Fitting a minibinder to a Coprococcus catus transcriptional regulator

How does a small protein grip a surface that is oily in some places and charged in others? The target here, a predicted transcriptional regulator from Coprococcus catus, offers a pair of strands and their neighbouring helices, where valine, isoleucine, leucine and tyrosine lie among charged and polar groups. A binder has to cover the hydrocarbon while compensating any polar atoms it takes out of water.

The target sequence is: MDHSESPIILRLKKATTELLLLSLLDEEDMYGYQLASEIKQRSHELCACKETSLYPILNRLLEKDLVSTSNVVTEKKKIRVYYHLSKTGKEYYEDMKKNYAAYITTVNNFLKLEV

The starting binder, 94 residues long, is: GPIPMKAELKDSGKETVLSVTVTDPDDEKARKLVREAKKEKIKLADEFFAALGATIFTDPDDLDSETPEYDKAFDAFMKKLRELKAKVDAIAAQ

Predicted structure:
Amino acid sequence: MDHSESPIILRLKKATTELLLLSLLDEEDMYGYQLASEIKQRSHELCACKETSLYPILNRLLEKDLVSTSNVVTEKKKIRVYYHLSKTGKEYYEDMKKNYAAYITTVNNFLKLEV
Amino acid sequence: GPIPMKAELKDSGKETVLSVTVTDPDDEKARKLVREAKKEKIKLADEFFAALGATIFTDPDDLDSETPEYDKAFDAFMKKLRELKAKVDAIAAQ
């Protein structure tokens, strides 16, 4: 599985997973399992990430106050750790999305790729 | 003196949520203390899931909540959650 991935895909995953997580949280608050599942499902497995890749990214976002968490305890004693995009996190996400779009447009033009 | 931060343990009947917030966003000491409390909240959740051989990325519905092992982990989590609230309340009141 991982040994069959192209090196460019692996590098792009590392560079873009943060942006994907922020885009999910911009839609709605999500708990840990949900975030991992949504990335896998929406990317048709292409961007599927191991927990060991997601946790450091989420912790970095938390340390920068770009996201926050809540521990939700249900009446059935289930525990979910929800992540919330902060106001600063929303601004960061919008800026990163703009920069990504500009960068990818430039790269596609340089490579003479048709979109 | 008092530190402008607060903790709320809201129980809606269906869900219980602990929130810790800064009440004066310009107070650097309060911001630092709230950040530390938020890290502790994550640590408590990590400890709960780890006690059950799981992580915060595990589907909570895959964990069998009708075992003594689960009850023990859950009770420890709730005890520590309430202790964290009490700690924040005590700091805020000084």

All the structures and binding outcomes that follow are computed, and none has been measured.

At the outset, the binder's second strand pairs with a target strand, while its two helices and the loop between them cover the adjoining surface. Each round makes one mutation in the best design so far, called the parent.

Does Phe74→Arg make the binder stickier to the target? No, it is predicted to be less sticky. In the binder's second helix, the phenylalanine lies against target Val73, Lys77 and Ile79. Arginine loses Val73, and binder Ile56 loses touch with target Val81. A positive charge probably suits this oily patch beside a lysine less well than a ring does.

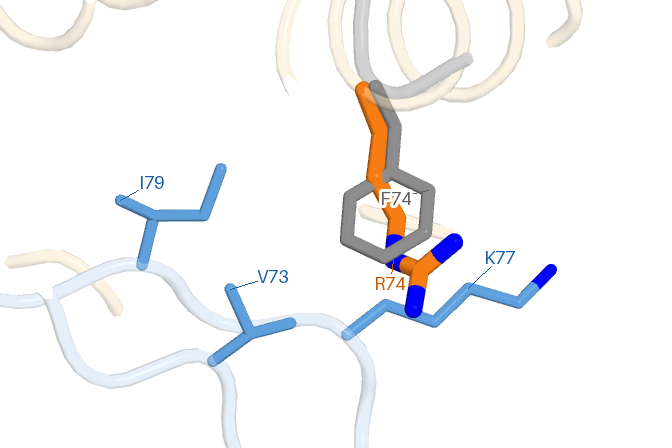
Phe74→Arg, with the old side chain in gray, the new one in orange, and target Val73, Lys77 and Ile79 in blue. In every panel, a dashed line is a polar contact in that particular model; a bond that most other predictions lack is treated as absent in the text.

True or false: Lys38→Gln changes binding very little. False; predicted binding improves. The lysine, in the first helix, has no steady partner, whereas glutamine rests against target Leu62 and Ser68 and hydrogen-bonds to the backbone and side chain of Thr69. Elsewhere, binder Leu18 gains a backbone hydrogen bond with target Asn71 and binder Arg31 a salt bridge with target Asp65, though some hydrophobic contacts lapse. The neutral amide seems to help seat the binder along the target strand. This design becomes the parent.

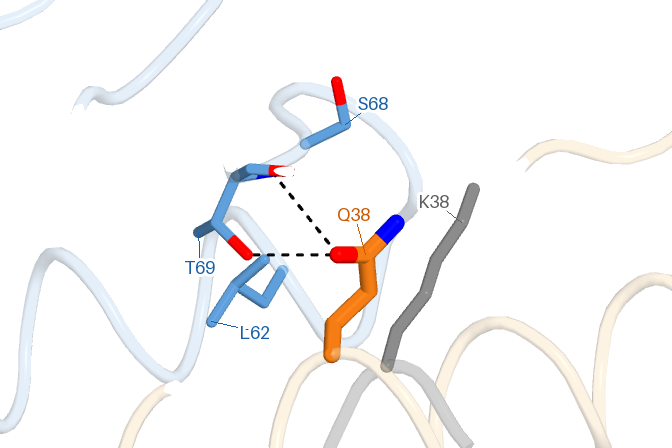
Lys38→Gln with target Leu62, Ser68 and Thr69.

Which word fits binding after Leu18→Phe, stronger or weaker? Neither; it is predicted to be about equal. This second-strand position bonds to target Asn71 through its backbone, which either residue can supply. The parent keeps leucine.

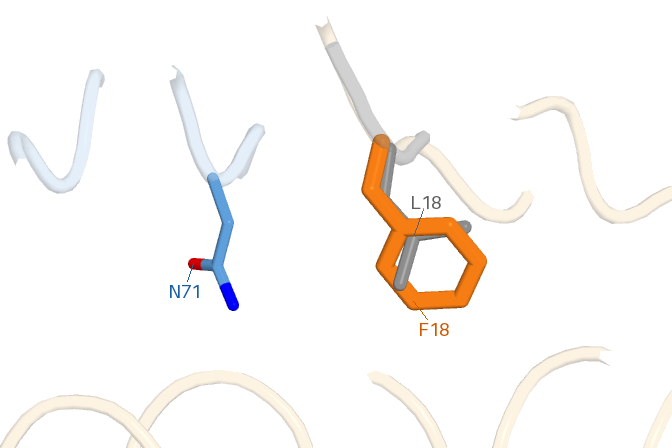
Leu18→Phe with target Asn71.

Is binding diminished by Gln38→Arg? Yes, in the prediction it is. Arginine only grazes target Ser68 and Thr69, giving up glutamine's hydrogen bonds, and binder Leu18 loses its backbone bond to target Asn71. Both long, positive side chains fare worse than glutamine here, suggesting that the site prefers a shorter, neutral amide. Gln38 stays.

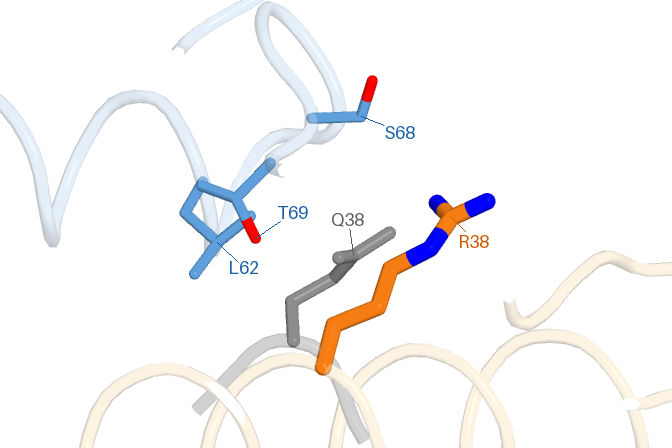
Gln38→Arg with target Leu62, Ser68 and Thr69.

With Ser19→Gln, would the binder hold on more firmly? No, it is expected to hold about as firmly as before. The second-strand serine just brushes target Thr69 and Ser70, while glutamine reaches far enough to hydrogen-bond with Ser70. That bond may merely replace one with water, and the mutation is not kept.

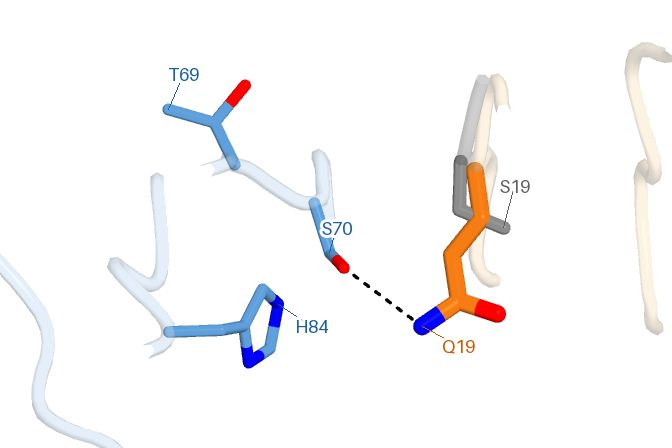
Ser19→Gln with target Thr69, Ser70 and His84.

Does Asp46→Glu make the binder stickier? No, it is modelled as about equally sticky. Aspartate in the first helix hydrogen-bonds to target Tyr55, and the longer glutamate leans against that tyrosine instead. The trade appears to be even, so the parent stands.

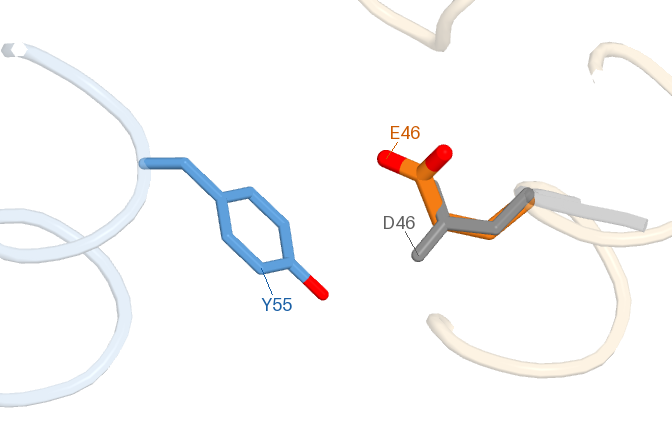
Asp46→Glu with target Tyr55.

True or false: Lys39→Arg makes little difference to binding. True, according to the prediction. Either residue forms a salt bridge from the first helix to target Glu63. Arginine also lies more snugly against the glutamate, with no evident benefit, and lysine remains.

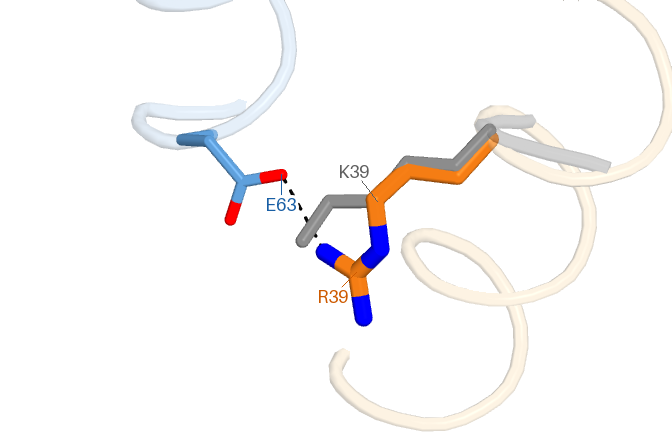
Lys39→Arg with target Glu63.

Is binding stronger or weaker with Phe49→Ile? It is predicted to be far weaker. The phenylalanine reaches from the first helix to target Ile79, while isoleucine finds no lasting contact, and binder Pro60 no longer rests against target Lys78. Hydrophobic character alone is apparently not enough: the shorter, branched side chain probably cannot fill the ring's space. Phe49 is retained.

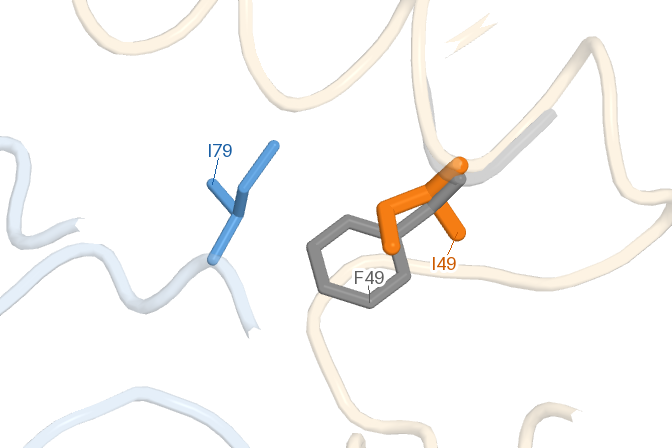
Phe49→Ile with target Ile79.

Does Phe74→Asp diminish binding? Yes, computed binding is diminished. Aspartate loses target Val73 and scarcely reaches Lys77 or Ile79, forming no salt bridge despite the nearby lysine. Since charges of both signs do worse at this position, the likely common cause is the loss of the broad nonpolar ring, which the parent keeps.

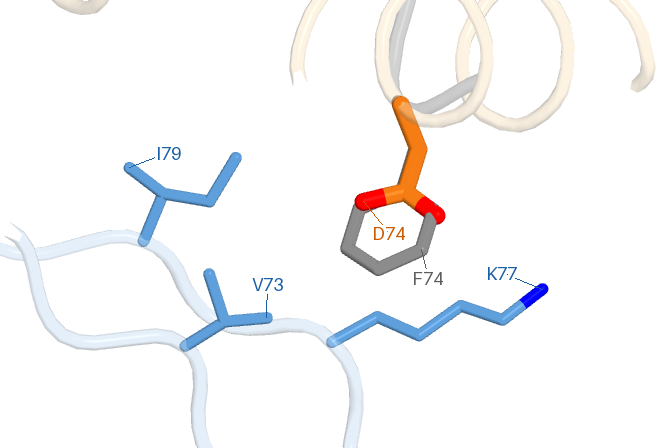
Phe74→Asp with target Val73, Lys77 and Ile79.

Would Thr55→Ser give the binder a firmer hold? No, the predicted hold is about the same. This loop residue hydrogen-bonds to target Glu51 in both versions. Serine preserves the hydroxyl, so threonine's extra methyl group looks dispensable. The parent is unchanged.

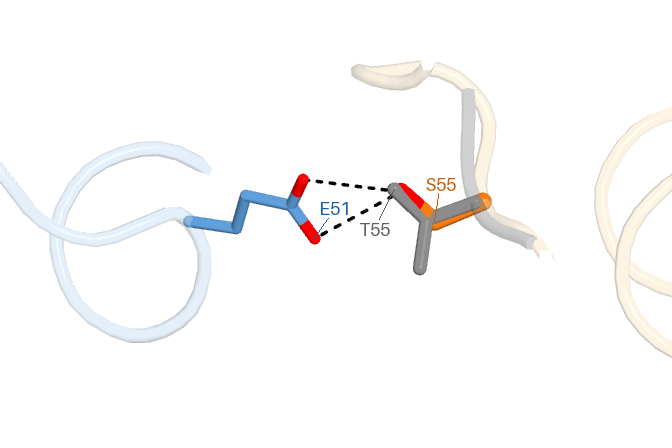
Thr55→Ser with target Glu51.

Does Thr55→Tyr make the binder stickier? No, less sticky in the prediction. Tyrosine loses the hydrogen bond to target Glu51 and finds no steady substitute, although binder Ile56 regains contact with target Val81. Its hydroxyl probably sits too far from the backbone to do what those of threonine and serine can. Threonine stays.

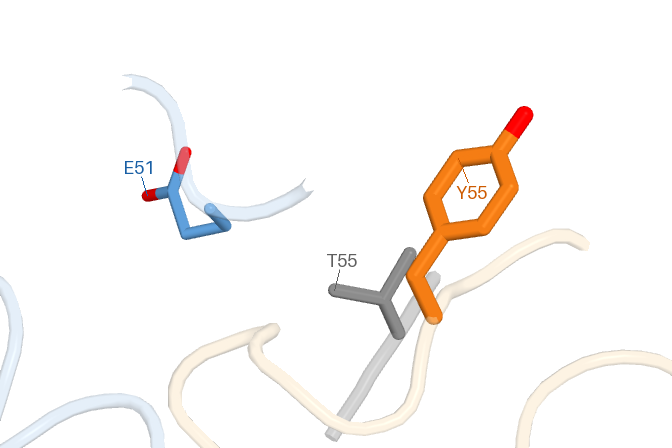
Thr55→Tyr with target Glu51.

True or false: Ala45→Thr leaves binding much as it is. False; predicted binding deteriorates. Alanine in the first helix only skims target Val81. Threonine makes fuller contact and adds a hydrogen bond to target Asn71, but binder Phe49 comes away from target Ile79. The added bulk may disturb a contact worth more than those it creates, and the mutation is dropped.

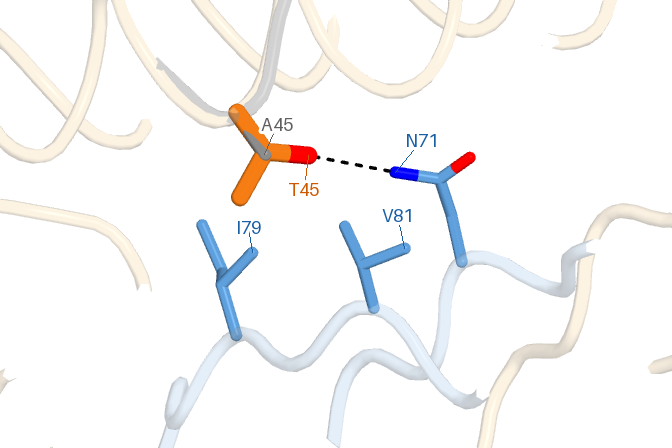
Ala45→Thr with target Asn71, Ile79 and Val81.

Is binding diminished in the Lys39→Gln variant? No, it is predicted to be undiminished. The salt bridge to target Glu63 gives way to a glancing touch. With lysine, arginine and glutamine all faring alike, this charge pair seems to contribute little, perhaps because water competes for both partners. The parent keeps lysine.

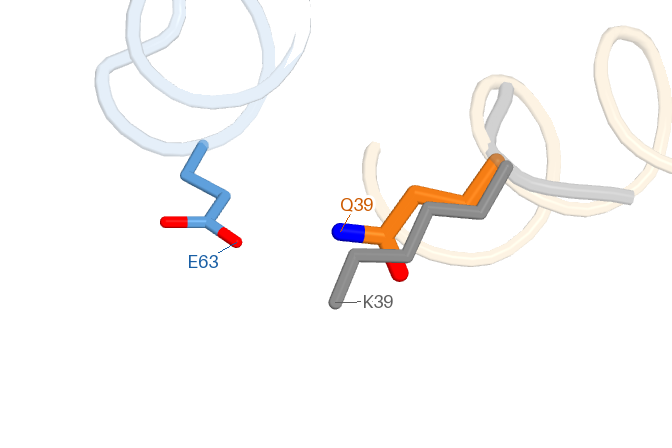
Lys39→Gln with target Glu63.

Would the binder hold on more firmly with Arg35→Leu? No, its modelled grip is about as firm as before. From the first helix, arginine lies against target Glu63 and Asp65 and forms a salt bridge with the latter. Leucine contacts target Leu62 and Glu63 instead. The new hydrophobic contact may offset the lost charge pair, and the mutation is not carried forward.

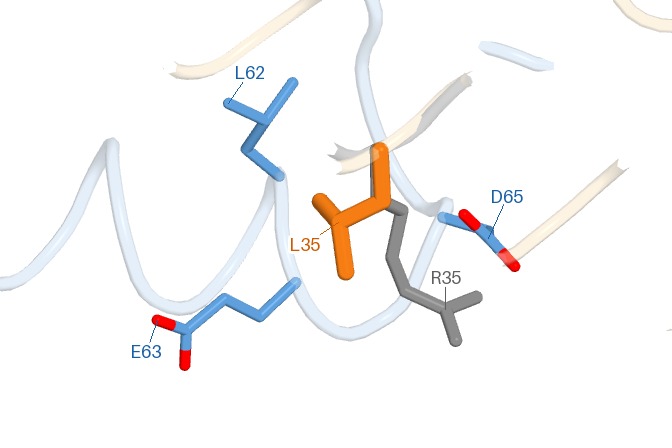
Arg35→Leu with target Leu62, Glu63 and Asp65.

Does Asp61→Asn make the binder stickier? No, it is expected to be about equally sticky. Both versions of this loop residue make only faint contact with target Lys78, so removing the charge presumably costs little. The salt bridge between binder Arg31 and target Asp65 also disappears without an evident penalty. Aspartate remains.

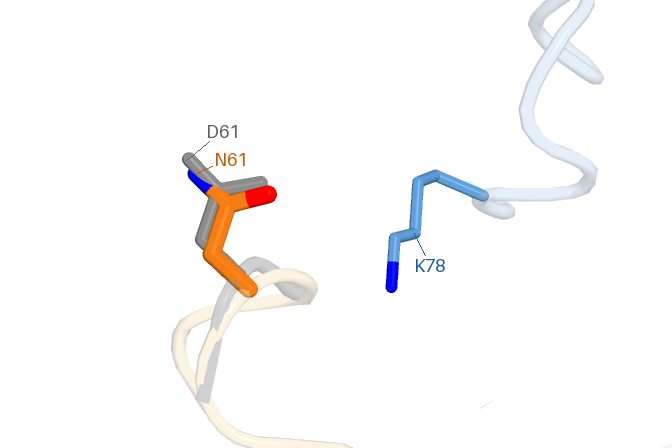
Asp61→Asn with target Lys78.

True or false: Lys41→Gly changes binding very little. False; predicted binding improves. This first-helix lysine hydrogen-bonds to target Thr69, lies against target Asn71 and bonds to it through the backbone. Glycine keeps only a light touch on Asn71, and binder Gln38 loses its bond to the side chain of target Thr69 while keeping the one to its backbone. These losses do not explain the gain. Relief from crowding or from partly burying a charge is possible, but only a guess. The design, carrying Gln38 and Gly41, becomes the parent.

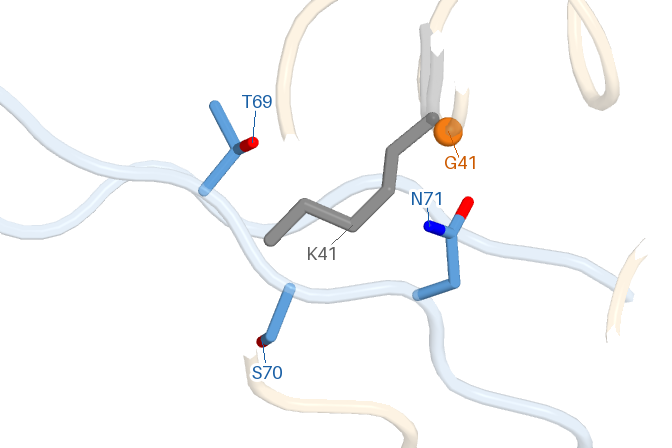
Lys41→Gly with target Thr69, Ser70 and Asn71.

Which describes binding after Ile56→Gly, stronger or weaker? Neither; the prediction is about equal. The loop isoleucine touches target Tyr55 and shares a backbone hydrogen bond with target Tyr33. Glycine merely grazes target Gly32 and Tyr33, and binder Asp46 loses its bond to target Tyr55. The contacts do not reveal why so much loss is tolerated. Isoleucine stays.

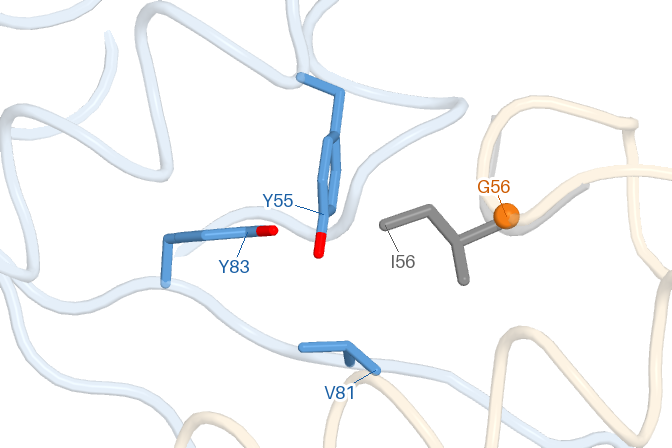
Ile56→Gly with target Tyr55, Val81 and Tyr83.

Is binding diminished by Thr16→Ile? No, computed binding is undiminished. The backbone hydrogen bond from the second strand to target Val73 survives the swap. As at binder position 18, the pairing seems to tolerate another side chain suited to a strand. The parent stands.

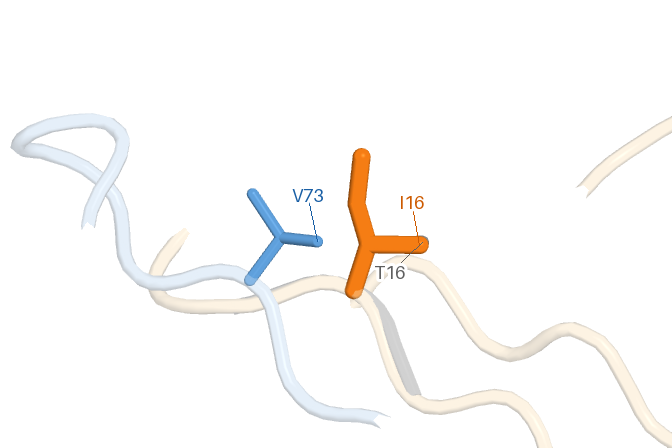
Thr16→Ile with target Val73.

With Asp61→Glu, would the binder hold the target more firmly? No, it is predicted to hold about as firmly. Aspartate's slight contact with target Lys78 disappears with the longer glutamate. Together with the asparagine result, this suggests a peripheral position, and the mutation is not kept.

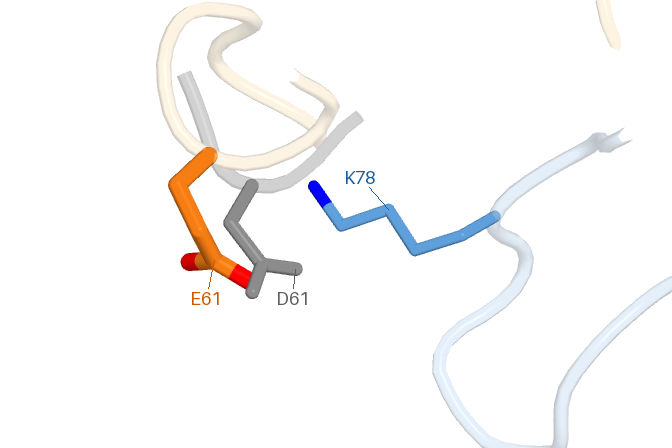
Asp61→Glu with target Lys78.

The best design overall is Lys38→Gln/Lys41→Gly. It is predicted to bind far better than the starting design, and its interface is modelled with confidence.

Its sequence is: GPIPMKAELKDSGKETVLSVTVTDPDDEKARKLVREAQKEGIKLADEFFAALGATIFTDPDDLDSETPEYDKAFDAFMKKLRELKAKVDAIAAQ

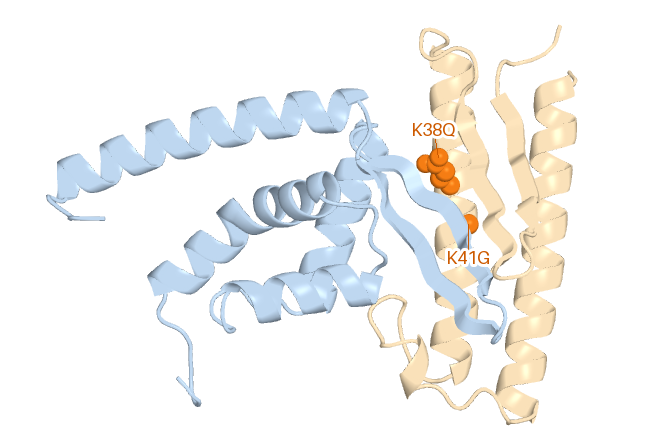
The whole final complex, with the target in pale blue, the binder in pale orange and the Lys38→Gln/Lys41→Gly changes as orange spheres.

What does this target want from a binder? The predictions favor aromatic rings at binder positions 49 and 74, with Phe49 against target Ile79 and Phe74 spanning target Val73, Lys77 and Ile79. Where the first helix meets the target strands, they favor glutamine at 38, bonding to the backbone of target Thr69, and small residues nearby: glycine over lysine at 41 and alanine over threonine at 45. Binder position 55 suits a short hydroxyl side chain, threonine or serine, facing target Glu51.

The modelled interface also includes backbone pairing of binder residues 14, 16 and 18 with target Glu75, Val73 and Asn71, and binder Phe57 nestled among target Gly32, Glu51, Leu54, Tyr55 and Leu58, though no round tests that ring. The substitutions tried at binder positions 16, 18, 19, 35, 39, 46, 56 and 61 make little predicted difference.

The predictions argue against a charge at binder position 74, isoleucine at 49, long positive side chains at 38, and extra bulk at 45 or 55. At this site, they reward the fit of a side chain more consistently than an added hydrogen bond or salt bridge.